How Substitutions in a Minibinder Change Its Predicted Grip on a Bacterial Deacylase

The target is a putative deacylase from bacteria, shown here as a sequence that may be only one domain of the protein.

Target sequence: MPRKPFTICGETIAPGSRATLSLPLPSQSSYTPLAMPIHVIHGRRDGPVVFISAAIHGDEINGIEIIRRVRHSKTLERLKGTLICVPIVNVYGFFNHTRYLPDGRDLNRSFPGSKNGSLASRVARIFAEEVVDRSTHGIDLHTGSNHRAN

Starting binder, a minibinder of 81 residues: MSEEYSVLRVKFGDLFIDVEYNREENRYRVTVSRKGEEIKSVSIPADEFNPLEAALDFLRKLEDDDFPFEVPFEELEELER

Every structure and every change in binding described here is computed by a structure prediction model; nothing has been measured.

The binder meets the target in two main places. Its first strand runs along the target stretch from T136 to H142, where binder residues V7, R9, K11 and G13 form backbone hydrogen bonds with target H142, D140, G138 and T136. Its first helix lays A55, F58 and L59 against target I139, and L62 against target H137. After the helix, a loop brings binder F67 to target L79 and F69 to target V70. The surrounding target surface mixes greasy residues, such as V50, L79 and L83, with positively charged ones, such as R45, R69, R78 and K80.

Each variant below carries one or more substitutions in the parent sequence, which is the best design so far. A variant becomes the new parent only if its predicted binding is stronger.

The first variant is E3M, near the start of the binder. The substitution is predicted to be harmless, and the parent sequence stays. Neither the glutamate nor the methionine has a lasting contact with the target, so a change of side chain here has little to act on.

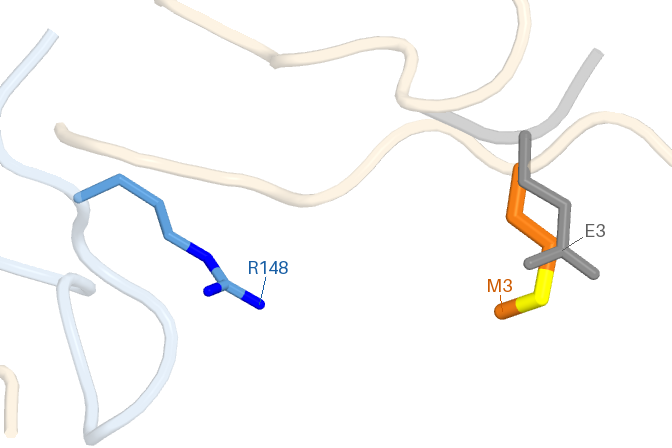
Close-up of E3M, with the old side chain gray, the new one orange and target residue R148 blue. Only one of the repeated predictions is pictured each time, with dashes for its possible hydrogen bonds; only those that persist from model to model count as bonds in the text.

Next comes V7N+F12S+L52V+L59W, two substitutions in the first strand and two in the first helix. Predicted binding is far weaker, so none is kept. In the parent, V7 pairs with target H142 through its backbone, F12 touches H137, L59 rests on I139, and L52 lies near I66 and L141. The variant's binding pose is too uncertain to read new contacts from, and the loss cannot be assigned to any one substitution.

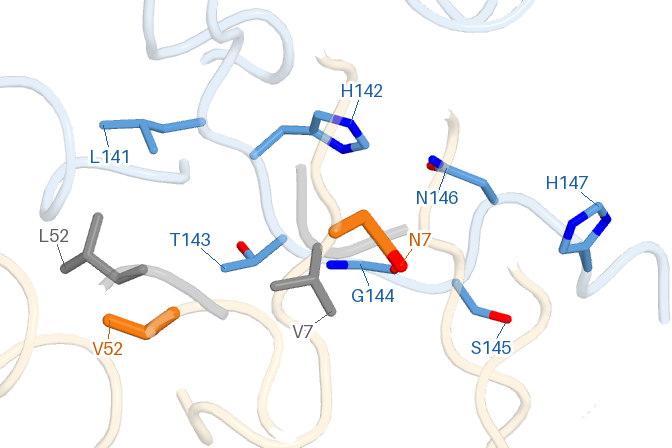
Close-up of V7N and L52V beside target residues L141, H142, T143, G144, S145, N146 and H147.

K11S shortens a strand residue. Predicted affinity decreases, and the lysine stays. K11 lies against target F51, and its side chain hydrogen-bonds to the backbone of V132 and S135. Serine keeps the backbone pairing with G138 and adds a side-chain hydrogen bond to that residue's backbone, but loses the other contacts. The binder also shifts, losing hydrogen bonds from S6 and G13. Serine is probably too short to replace the lysine's reach.

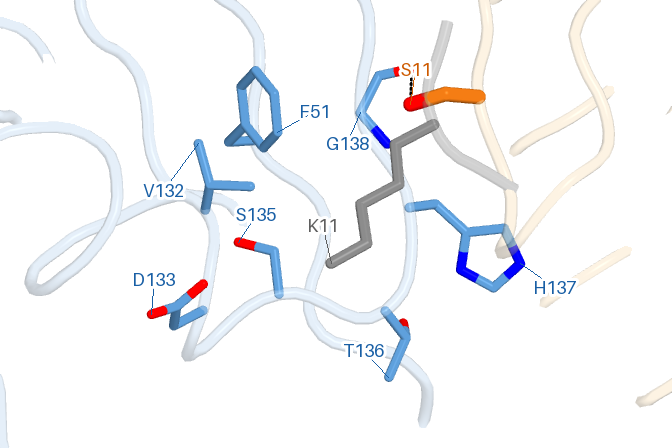
Close-up of K11S among target residues F51, V132, D133, S135, T136, H137 and G138.

R23P changes a loop residue. Predicted binding is about the same, and the parent sequence is unchanged. The arginine only grazes target A149 and N150; proline has no lasting contact, and the pose moves somewhat. So slight a contact probably contributed little.

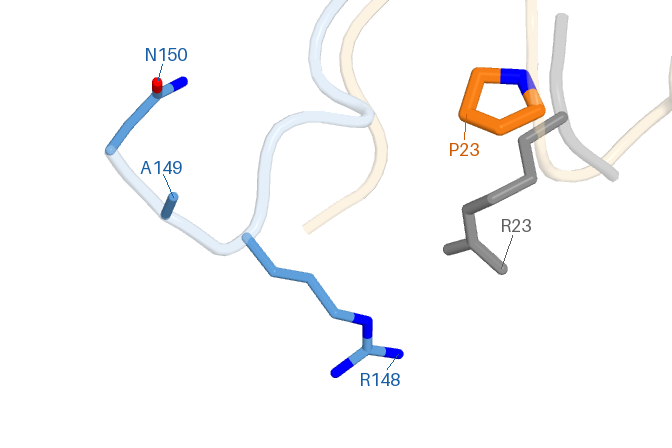
Close-up of R23P near target residues R148, A149 and N150.

F12S tests one of the earlier strand substitutions alone. The calculation neither favors nor disfavors it, and F12 is retained. The phenylalanine lies against target H137, while serine makes only light contact with T136 and H137. Contacts appear elsewhere, including one between binder F67 and target L83, and may offset the lost aromatic surface. F12S alone therefore does not account for the large loss in the earlier four-substitution variant.

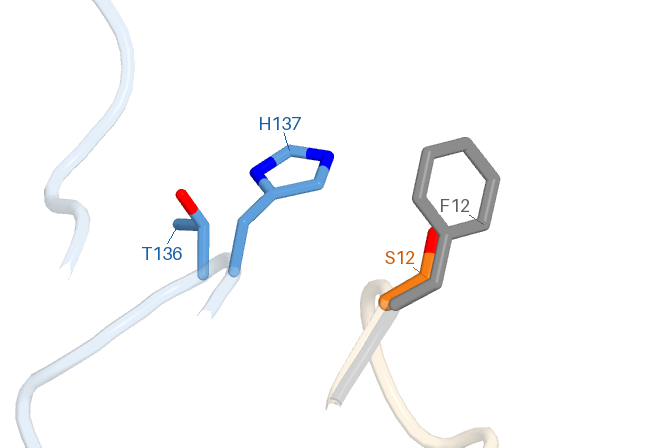
Close-up of F12S with target residues T136 and H137.

L8Y+V10L+K11L+D66S changes three neighboring strand residues and one loop residue. The combination is disfavored by the calculation, and none of it is carried forward. In the parent, L8, V10 and D66 touch the target only lightly, while K11 makes the contacts described above. The new pose is not reliable enough to show what replaces them, and the four effects cannot be separated.

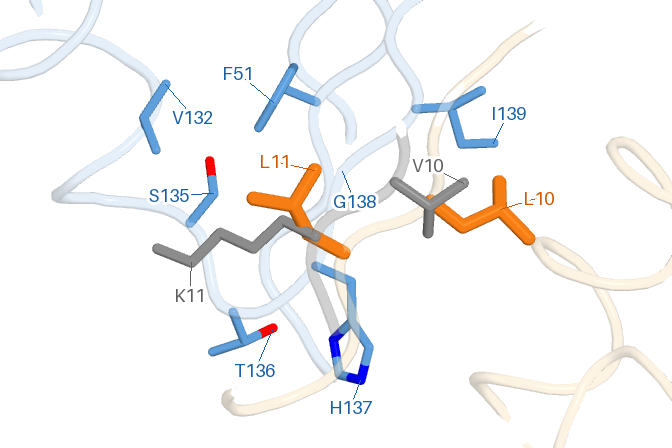
Close-up of K11L and V10L beside target residues F51, V132, S135, T136, H137, G138 and I139.

D66E lengthens an acidic loop side chain by one carbon. It is predicted to be harmless, with no gain to carry forward. Aspartate just reaches target K80, and glutamate makes fuller contact with it. Both carry a negative charge that suits a lysine, which may be why the exchange matters so little.

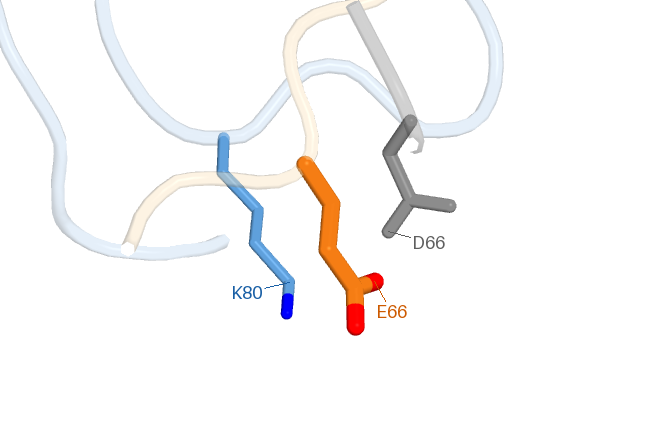
Close-up of D66E near target residue K80, with the old binder laid onto the new pose.

D66W puts a large aromatic at the same position. Predicted affinity is essentially unchanged, and D66 stays. The tryptophan reaches target P48, V50, L79 and L83, a greasy patch, while the binder's pose shifts. The contacts do not explain why this much new surface brings no predicted gain.

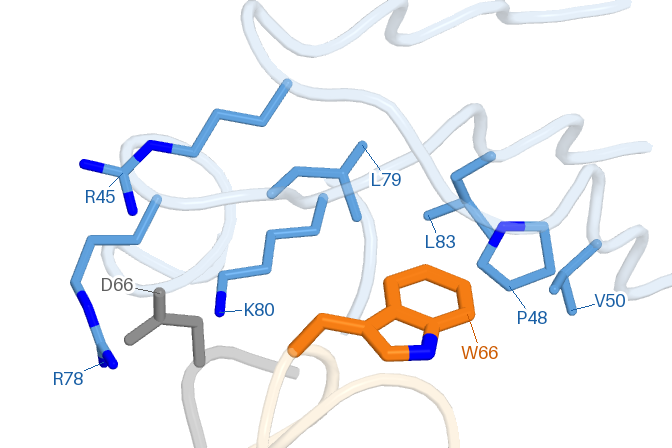
Close-up of D66W among target residues R45, P48, V50, R78, L79, K80 and L83.

F12Y adds a hydroxyl to the strand phenylalanine. Predicted binding holds level, and the parent sequence remains. Both side chains lie against target H137, so the aromatic contact survives and the extra hydroxyl seems to add nothing.

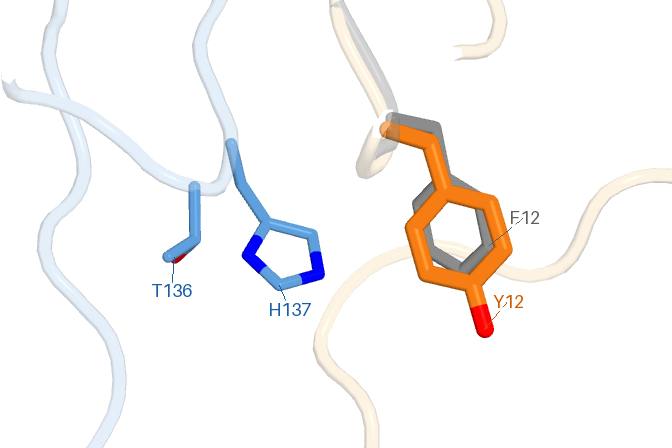
Close-up of F12Y with target residues T136 and H137.

L8Q swaps a greasy strand residue for a polar one of similar size. It is predicted to be very harmful, and L8 stays. The leucine has only light contact with target D140, L141 and H142, yet no reliable pose remains after the change. A likely reason is that this position needs a greasy side chain, though the contacts alone would not have suggested so large an effect.

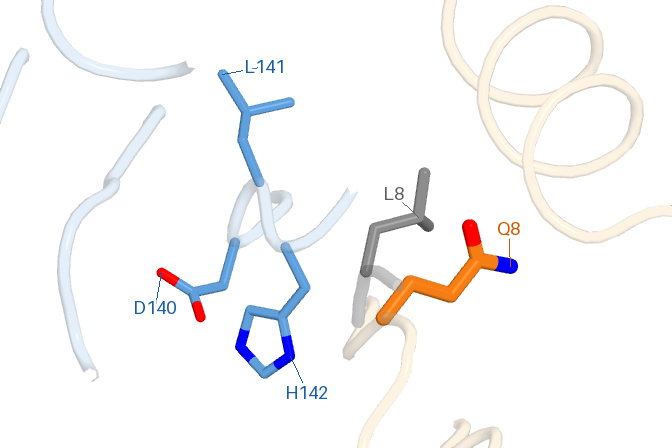
Close-up of L8Q beside target residues D140, L141 and H142.

L8E places a negative charge at the same position. Again predicted binding is far weaker, the pose becomes unreliable, and the leucine is kept. Glutamate shares glutamine's polarity and adds a charge near target D140, which is also acidic. Since uncharged glutamine fares just as badly, lost greasiness is probably the common cause.

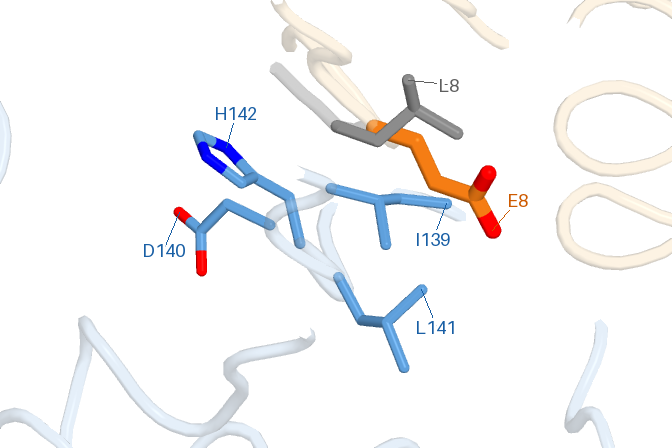
Close-up of L8E beside target residues I139, D140, L141 and H142.

E63L replaces a charged residue near the end of the first helix with a greasy one. Predicted binding is far stronger, and L63 enters the parent sequence. The glutamate only brushes target L79 and K80. After a shift in pose, the leucine lies against V50, L79 and L83. A greasy side chain probably suits this greasy patch much better than a charged one.

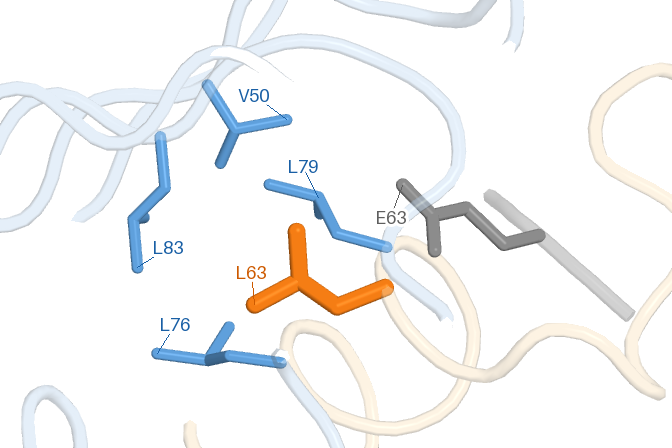
Close-up of E63L with target residues V50, L76, L79 and L83, the old binder laid onto the new pose.

Y5F, now tested alongside L63, removes a hydroxyl early in the strand. It is predicted to be harmless, and Y5 remains. The tyrosine touches target R148; the phenylalanine touches H147 and A149 instead. One aromatic contact seems to stand in for another.

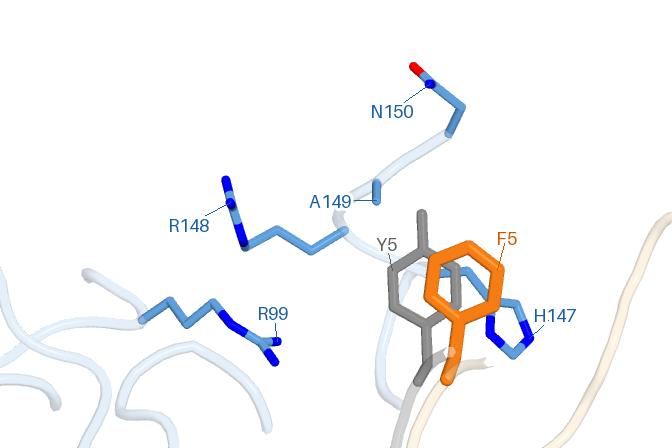
Close-up of Y5F among target residues R99, H147, R148, A149 and N150.

K11L+Y21F+R23S+D64G spreads four substitutions across strands and loops. Predicted binding is weaker, and all four are dropped. L11 still touches target F51 and keeps the backbone pairing with G138, but loses the lysine's side-chain hydrogen bonds. G64 gives up a salt bridge with R78 and contact with T75. R23S removes a positive charge close to target R148, while residue 21 has no lasting contact either way. The pose shifts too, so no single cause can be named.

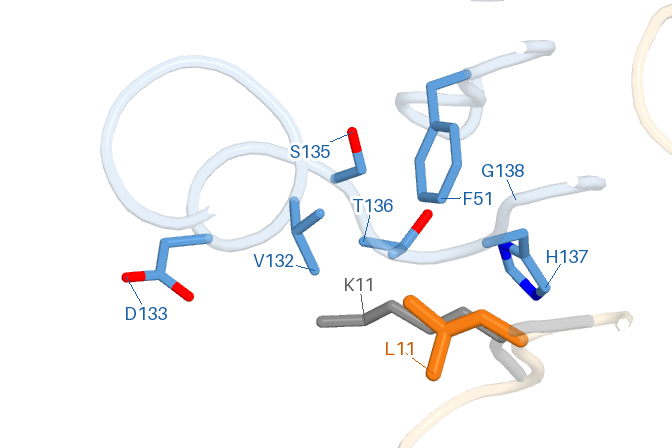
Close-up of K11L among target residues F51, V132, D133, S135, T136, H137 and G138.

E4L+V7I+D64L+E70D also combines four substitutions. Predicted affinity increases, and all four join L63 in the parent sequence. L64 trades the salt bridge with target R78 for contacts with T75, L76 and L79. The D70 side chain hydrogen-bonds to S73 and to the backbone of K74, where E70 had no lasting contact. I7 keeps the backbone pairing with H142, and residue 4 touches nothing steadily before or after. The new contacts at 64 and 70 may help, but this variant cannot divide the credit. Notably, K11 loses its side-chain hydrogen bonds here, so they are not essential to a better prediction.

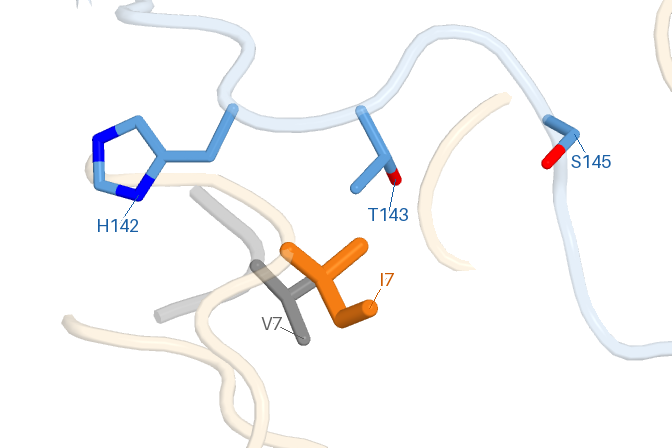
Close-up of V7I beside target residues H142, T143 and S145.

I7V undoes one of those four substitutions. Predicted binding is about the same, and the parent sequence keeps I7. Both residues pair with target H142 through the backbone, and the small difference in greasy bulk seems not to matter. V7I is therefore unlikely to be what drove the preceding gain.

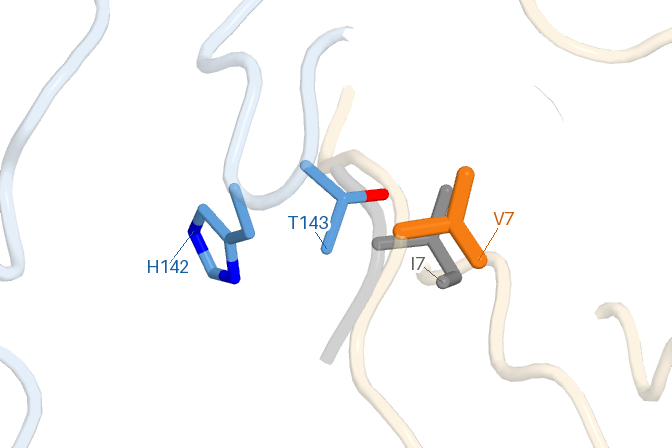
Close-up of I7V with target residues H142 and T143.

V10L enlarges a greasy strand residue. The calculation shows no clear preference, so V10 stays. Valine lightly touches target G138 and I139, and leucine makes firmer contact with I139. Elsewhere, L59 gains contact with V70 while K11 loses T136, so the net change may be close to nothing.

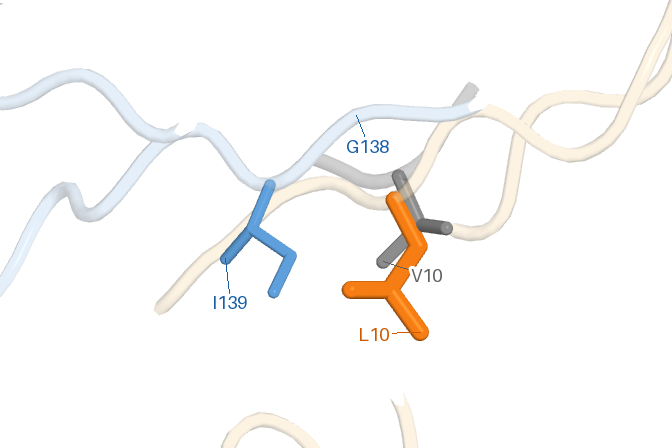
Close-up of V10L with target residues G138 and I139.

R9S removes a long, positively charged side chain from the strand. It is predicted to be harmless, and R9 is retained. Both residues keep the backbone pairing with target D140, which does not depend on the identity of the side chain. L59 loses its contact with I139, without a visible penalty.

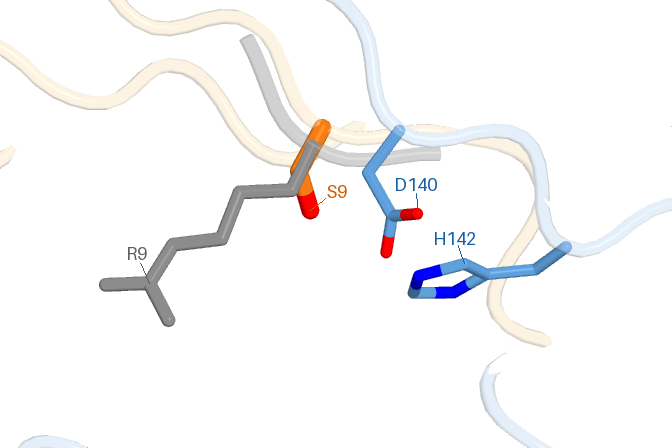
Close-up of R9S with target residues D140 and H142.

The overall best design is the parent sequence at this point, carrying E63L together with E4L, V7I, D64L and E70D. Its predicted binding is far stronger than the starting binder's.

Final binder: MSELYSILRVKFGDLFIDVEYNREENRYRVTVSRKGEEIKSVSIPADEFNPLEAALDFLRKLLLDDFPFDVPFEELEELER

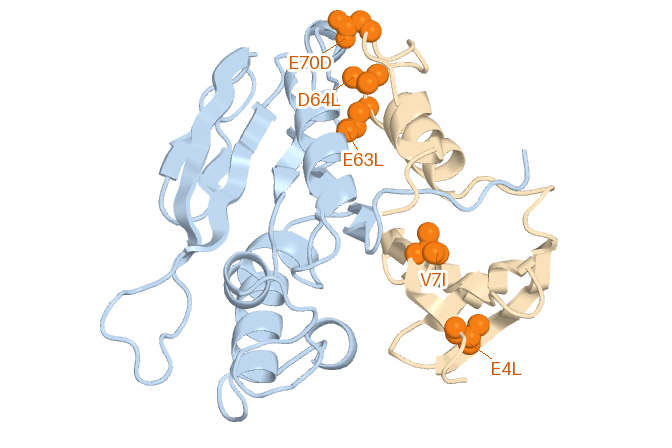
The whole final complex, with the target pale blue, the binder pale orange and the side chains that differ from the start shown as orange spheres.

Taken together, the predictions favor a binder that pairs its first strand with target residues T136 to H142 and covers the neighboring greasy surface with its helix and the loop after it. Within the strand, position 8 stands out: it wants a greasy side chain, and leucine is the safe choice, since glutamine and glutamate are both predicted to be very harmful. Lysine is the best-supported choice at 11. Serine alone weakens the prediction, and leucine appears only in weaker combinations, so its own effect is unknown. Positions 5, 7, 9, 10 and 12 tolerate the single substitutions tried, which leaves room there to adjust other properties.

The clearest gain is at position 63, where leucine meets target V50, L79 and L83. A charged side chain is best avoided there. Greasy surface is not a guaranteed gain, however, as tryptophan at 66 reaches much of the same patch with no predicted benefit. Leucine at 64 and aspartate at 70 make sensible contacts, with T75, L76 and L79 and with S73 and K74 respectively, but they were tried only in combination, so their separate value remains open.

Near the target's positive charges, acidic residues look well placed: in the final model, D65 forms salt bridges with R45 and K80, and E75 forms one with R69. Neither was varied, so these are reasonable contacts to preserve, not proven requirements.